Interviewer: The target is a DUF1652 domain-containing protein from Pseudomonas: MAISPLELRHIVECGFLPMQCRCSIDERGFLSIDLVDPASGRNLVAGGISVAELSTSRAIANFIAELKTKVASSSDANIRNTA

The starting binder is a nanobody, numbered sequentially along its chain: QVQLVESGGGLVQAGDSLRLSCAASGRTDSIHTMAWFRQAPGKEREFVAAIRWSDGSTYYADSVRGRFTISKDNAKNTVNLRMNSLKSEDTAIYYCAASRTPGNYFIRSPDFYDYWGQGTQVTVSS

Here is the predicted structure of the unmutated complex.
């Protein structure tokens, strides 16, 4: 029933493709993530994500979608500001 | 749109405590997360601590966990950083930052923070 740390890492890393994603889980059960957008080269580093909150497929999918949007929105905001 | 002003820096001895404050003004309703970063001479700006405005959740860099406490005062739109058991390696310019971006996580990358203060110097002597 429980998702293993290795399985969670794999799901998260694969879910971000084509963005490069490296994630780790610390001894206290918190996930940290390092994302690189291949188009812009922008790097987002985030932490403080409790693996207990990533216990369902829906929660994991929502987390991935939110971060993808954030990286894309930052790139779009920069482009808009140059006009 | 949002202006951040830090205060409370100074010269202290190792083992001392110090409290920094960051006052936010302007369109503060757009702020979702406030954070402290620091930059030592010759080094890159590094994440220290963050607090989510909506629920008061906090997140700390491993190097300061247990020694530093971030807190907020909603009535004054201020964020405080209480620094205990200061070490010489805590010497840096401390910057207050704010992000408009919502999320159930804490961003450690400076590039994703929208507003920055001018910084306040903290010097910890041996």
């Amino acid at each position: 029933m429980a998702i293993s740390p290795l399985e969670l890492r794999h799901i998260v890393e694969c879910g971000f493709l084509p963005m490069q994603c490296r994630c780790s889980i610390d001894e206290r059960g918190f996930l940290s993530i390092d994302l690189v957008d291949p188009a812009s080269g922008r790097n987002l580093v985030a932490g403080g994500i409790s693996v207990a909150e990533l216990s369902t497929s829906r929660a994991i999918a929502n987390f991935i979608a939110e971060l993808k949007t954030k990286v894309a929105s930052s790139s779009d905001a920069n482009i808009r500001n140059t006009a | 749109q949002v202006q951040l002003v830090e205060s409370g820096g100074g010269l202290v001895q190792a083992g001392d405590s110090l409290r920094l404050s960051c006052a936010a003004s302007g369109r503060t309703d757009s702020i979702h997360t406030m954070a402290w970063f620091r930059q030592a001479p010759g080094k890159e700006r590094e994440f220290v601590a963050a607090i989510r405005w909506s629920d008061g959740s906090t997140y700390y860099a491993d190097s300061v966990r247990g020694r530093f406490t971030i807190s907020k005062d909603n009535a004054k739109n201020t964020v405080n950083l209480r620094m205990n058991s200061l070490k010489s390696e805590d010497t840096a310019i401390y910057y207050c930052a704010a992000s408009r971006t919502p999320g159930n996580y804490f961003i450690r990358s400076p590039d994703f923070y929208d507003y920055w203060g001018q910084g306040t110097q903290v010097t910890v002597s041996s």

Where do they meet?

Designer: The binder's CDR3, which includes positions 101 to 112, pairs with the target's backbone at V45 and G47 and reaches the helical residues L67 and K70. In CDR2, binder Y59 rests on the target's G47–G48 loop. Every structure and binding effect here is a prediction, with nothing measured. Each candidate is compared with the baseline, the best design so far.

Interviewer: Take P102->D + R108->V + S109->T + D111->G. Binder R108 and S109 hold target V45, S109 also bonds to target N43, D111 grazes target R42, and P102 has no steady partner. Would predicted binding differ?

Designer: Yes, it is much stronger, and this becomes the baseline. V108 and T109 keep hold of V45, D102 approaches target E66 and K70, and G111 makes no steady contact. Binder Y105 gains a hydrogen bond to E66, while T101 loses one to K70. No single substitution can take the credit.

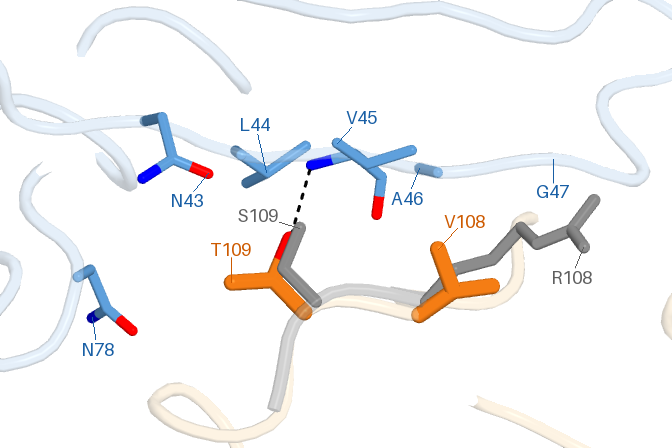
S109->T and R108->V near target V45, with old side chains gray, new ones orange and target residues blue. Throughout, dashed lines are the polar contacts of just the one model drawn; the discussion ignores those that don't recur across predictions.

Interviewer: Is Y59->Q + D102->E + F106->H + G111->F predicted stronger or weaker? Y59 covers the target's glycine loop, D102 grazes K70, F106 pairs with G47's backbone, and G111 is free.

Designer: Much weaker, with no reliable pose, so there are no contacts to explain it.

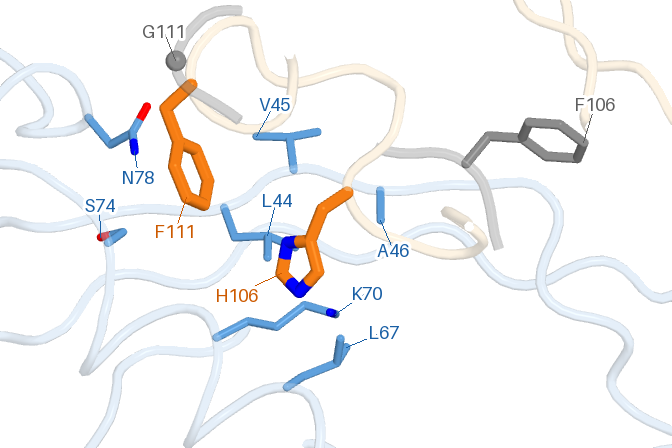
F106->H and G111->F overlaid on the baseline pose, near target L44, K70 and N78.

Interviewer: Can I order Y105->R + F106->V without losing binding? Besides bonding to E66, Y105 lies against target I49, L67 and K70, and F106 pairs with G47.

Designer: No, binding likely drops sharply. The placement becomes uncertain, perhaps because charged arginine suits that largely greasy patch poorly.

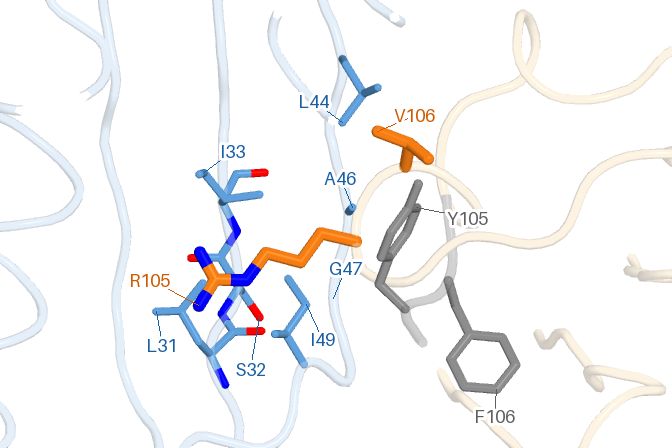
Y105->R and F106->V overlaid on the baseline pose, near target A46, G47 and I49.

Interviewer: What is expected from M34->I + T101->Q? M34, in CDR1, has no steady target contact, and T101 leans on target K70.

Designer: Probably improved binding, and both carry forward. The longer Q101 hydrogen-bonds to K70, and binder D102 now forms a salt bridge with it, despite lying near the like-charged E66. That pairing plausibly helps, though I34, still out of contact, could act indirectly.

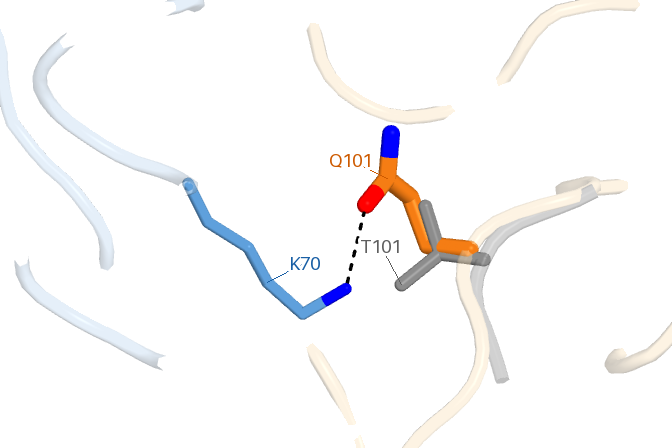
T101->Q beside target K70.

Interviewer: Is the predicted effect of T109->S + F112->W positive, negative or null? T109 bonds to target V45's backbone, and F112 sits against target L44, K70, S74 and N78.

Designer: Strongly negative. S109 keeps its bond and W112 adds one to target N43, but the Q101–K70, Y105–E66 and G111–N78 bonds vanish. The larger ring may displace the loop.

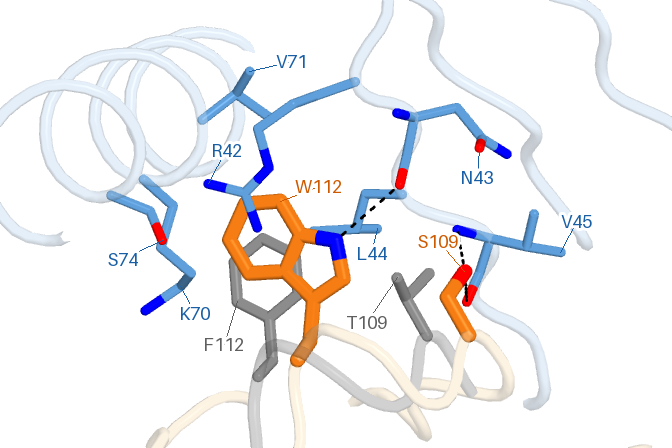
F112->W and T109->S near target N43, L44, V45 and K70.

Interviewer: Is D102->N + Y105->F + F106->I + G111->D likely to make the binder stickier? The old residues bond to target K70, E66, G47 and N78, respectively.

Designer: No, likely far less sticky. I106 keeps the backbone bond, but neutral N102 cannot form the salt bridge, F105 lacks the hydroxyl for E66, and D111 only brushes the target. Q101 also loses its bond to K70. Together, these polar losses probably explain it.

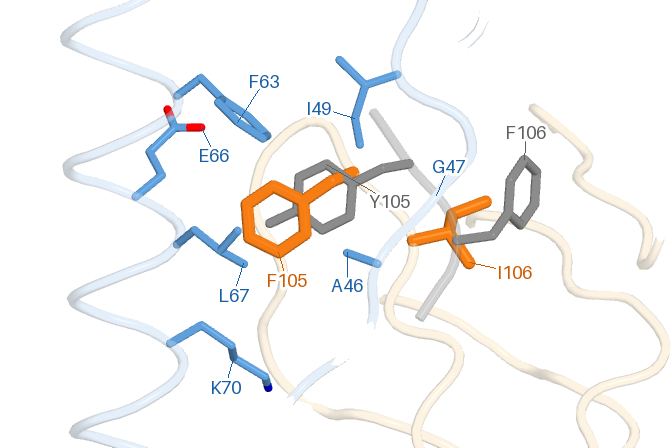
Y105->F and F106->I near target G47, I49, E66 and L67.

Interviewer: Would Y59->W + V108->L alter predicted binding? Y59 covers target G47 and G48, while V108 rests on target V45 and pairs with its backbone.

Designer: Yes, it strengthens, giving a new baseline. W59 extends to target R28 and F30, and L108 adds A46, with the old contacts intact. Both plausibly bury more surface.

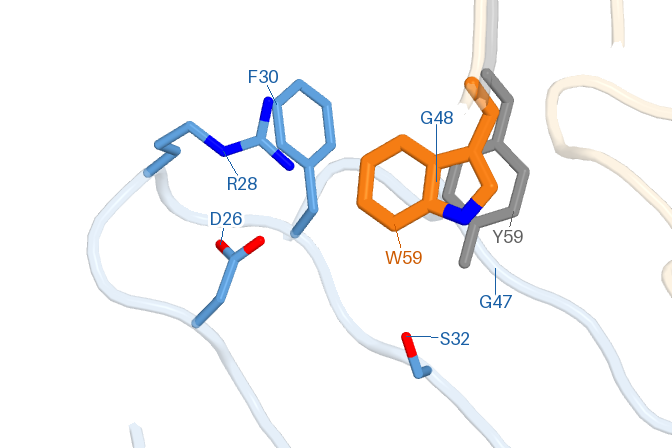
Y59->W near target R28, F30, G47 and G48.

Interviewer: Is N104->E + Y105->F + G111->A + F112->W modelled as stronger or weaker? N104 skims target E53 and G111 skims N78, while Y105 bonds to E66 and F112 covers L44.

Designer: Far weaker, and no convincing pose emerges. Glutamate might repel E53, but Y105->F and F112->W have also appeared in weaker candidates.

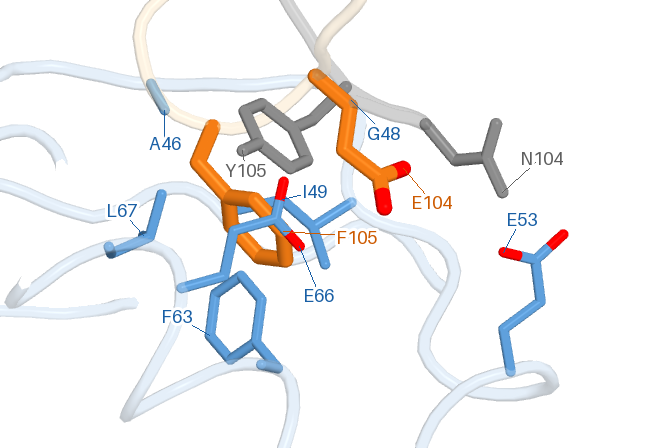
Y105->F and N104->E overlaid on the baseline pose, near target I49, E53 and E66.

Interviewer: Can I order F106->K + L108->F and keep binding? The old residues pair with the target's backbone at G47 and V45.

Designer: No, a steep drop is predicted, with no dependable pose. Backbone pairing may rely on side chains that hold the loop in shape.

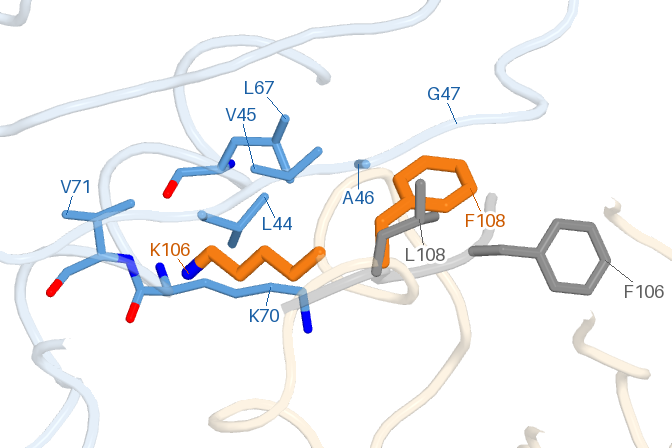
L108->F and F106->K overlaid on the baseline pose, near target V45, A46 and G47.

Interviewer: What should I expect from G103->M + I107->P? G103 grazes target E66, and I107 grazes V45, A46 and K70.

Designer: Probably greatly diminished binding. M103 finds no steady partner, P107 still only skims the strand, and binder W59 and R65 both lose target R28. Replacing glycine and adding proline could each constrain the loop.

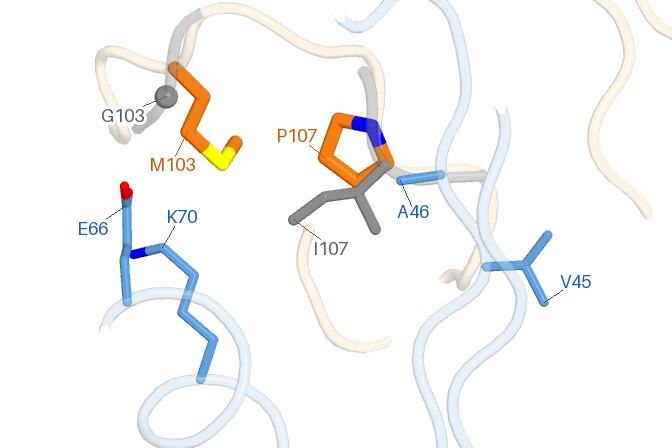
I107->P and G103->M near target V45, A46, E66 and K70.

Interviewer: Is W59->Y + L108->R positive, negative or null for predicted affinity? W59 spans target R28, F30 and the glycine loop, and L108 covers V45 and A46.

Designer: Negative. R108 keeps leucine's contacts, but Y59 loses R28 and F30, which suggests the larger ring matters.

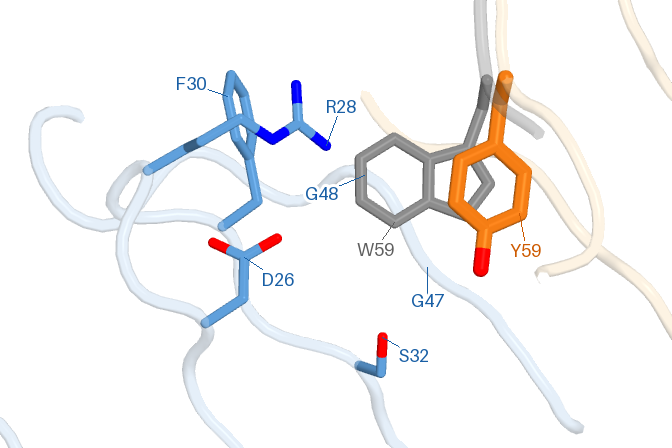
W59->Y near target R28, F30, G47 and G48.

Interviewer: Is W59->Y + Q101->I + T109->S + F112->Y likely stickier? W59 reaches target R28 and F30, Q101 and T109 bond to K70 and V45, and F112 touches L44, K70 and S74.

Designer: No, likely less sticky. S109 keeps its bond, and Y112 gains one to target N43 but leaves K70. I101 cannot hydrogen-bond to that lysine, and Y59 covers less. The losses apparently outweigh the gain.

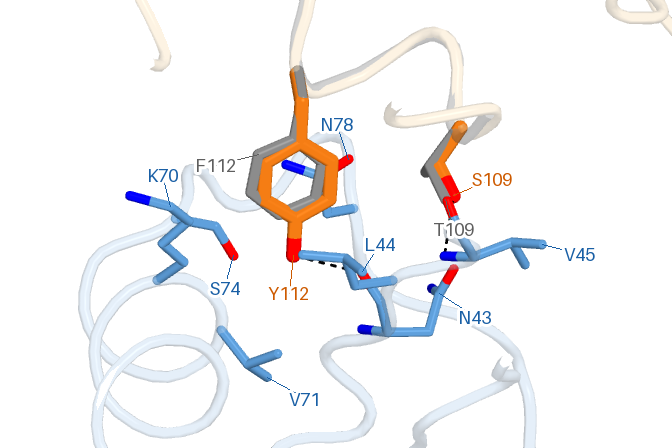
F112->Y and T109->S near target N43, L44, V45 and K70.

Interviewer: Would W59->Y + Q101->I + D102->P + T109->S change predicted binding? Here D102, the salt-bridge partner of target K70, is replaced and F112 stays.

Designer: Yes, it weakens greatly. Y59 bonds to target S32, but K70 loses its salt bridge and its Q101 bond, though P102's backbone still holds it. The steeper fall than in the previous candidate hints that aspartate matters, although position 112 also differs.

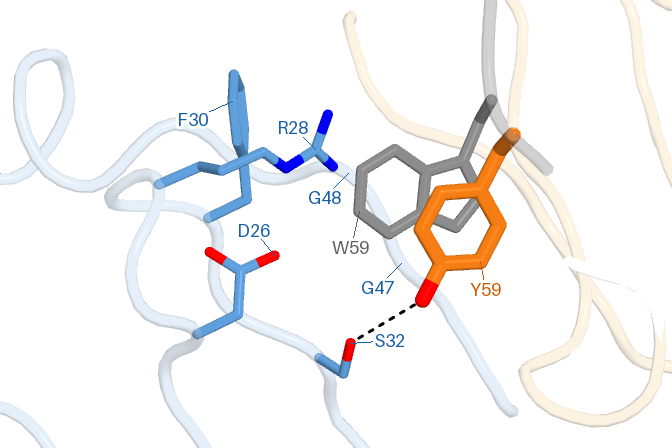
W59->Y near target R28, F30 and S32.

Interviewer: Is G103->D + Y105->L predicted stronger or weaker? G103 skims target E66, and Y105 bonds to it while covering I49 and L67.

Designer: Much weaker, without a trustworthy pose. Aspartate may repel E66, and leucine offers neither ring nor hydroxyl.

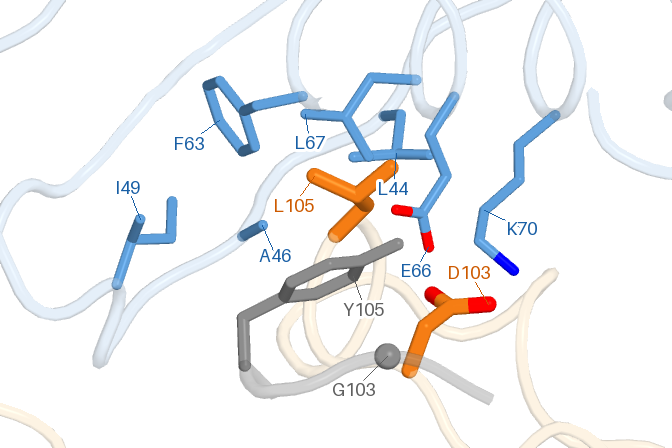
Y105->L and G103->D overlaid on the baseline pose, near target I49, E66 and L67.

Interviewer: Can I safely order D102->Q + F106->M? D102 pairs with target K70, and F106 with G47.

Designer: No, binding likely falls a long way. The pose is unresolved, so the loss of the negative charge is only a possible cause.

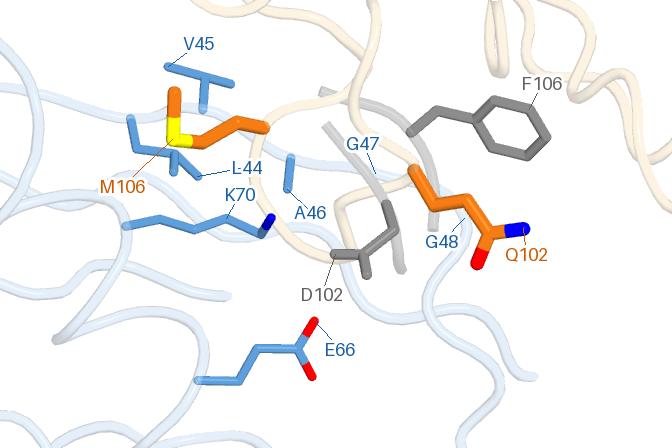
F106->M and D102->Q overlaid on the baseline pose, near target G47, E66 and K70.

Interviewer: What is expected of W59->Y + Q101->W + D102->R + G111->E? W59 reaches target R28 and F30, Q101 and D102 hold K70, and G111 grazes N78.

Designer: Probably much poorer binding. W101 lies against target L44, L67 and K70, but R102 has no steady partner, E111 hardly engages, and Y59 covers less. Added hydrophobic contact seemingly cannot make up for those losses.

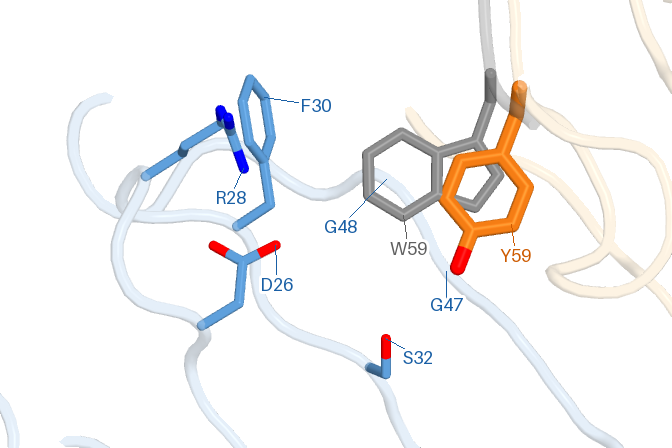
W59->Y near target R28, F30, G47 and G48.

Interviewer: Is the computed effect of N104->T + L108->I positive, negative or null? N104 brushes target E53, and L108 covers V45 and A46.

Designer: Negative. Yet T104 gains a hydrogen bond to E53 and I108 keeps leucine's contacts, so the contacts don't explain it.

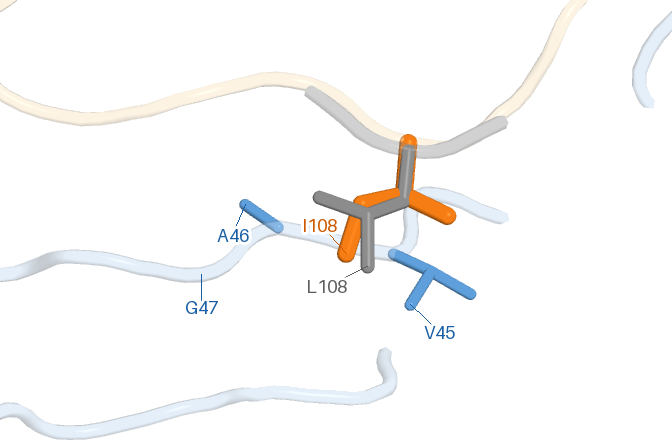
L108->I beside target V45, A46 and G47.

Interviewer: Is D102->H + G103->S + Y105->S + F106->Y likely stickier? The old residues meet target K70, E66, the I49–L67 patch and G47, respectively.

Designer: No, likely far less sticky. The binder adopts a different pose, with H102 on target V45, both serines bonding to N43, and Y106 bonding to S75. Removing several anchors together probably undoes the original fit.

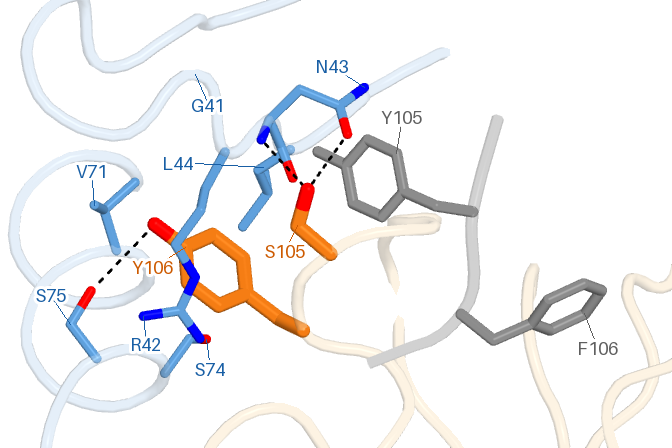
Y105->S and F106->Y near target R42, N43 and S75, with the old binder overlaid on the new pose.

Interviewer: Which design comes out best?

Designer: The one carrying M34->I + Y59->W + T101->Q + P102->D + R108->L + S109->T + D111->G: QVQLVESGGGLVQAGDSLRLSCAASGRTDSIHTIAWFRQAPGKEREFVAAIRWSDGSTWYADSVRGRFTISKDNAKNTVNLRMNSLKSEDTAIYYCAASRQDGNYFILTPGFYDYWGQGTQVTVSS

Its interface is confidently modelled, and it is predicted to bind far better than the start.

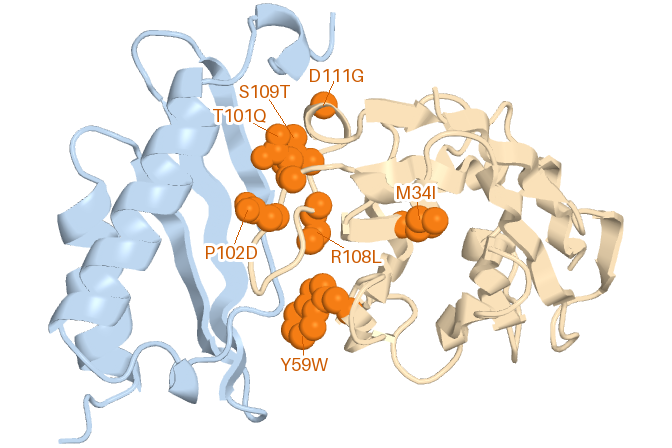
The final complex, with the target pale blue, the binder pale orange and side chains that differ from the start as orange spheres.

Interviewer: What does this target want from a binder?

Designer: The predictions favor a CDR3 that pairs with the target's backbone at V45 and G47, through binder F106, L108 and T109. Target K70 suits a hydrogen-bonding glutamine at 101 and a negative aspartate at 102. Tyrosine at 105 supplies a ring for target I49 and L67 and a hydroxyl for E66. Phenylalanine at 112 fits against target L44, and tryptophan at 59 spans the glycine loop to reach R28 and F30.

They disfavor candidates that replace Y105 or F106, remove the charge at 102, enlarge 112, or add side chains at glycines 103 and 111. Substitutions always come in groups here, so each of these preferences is an inference.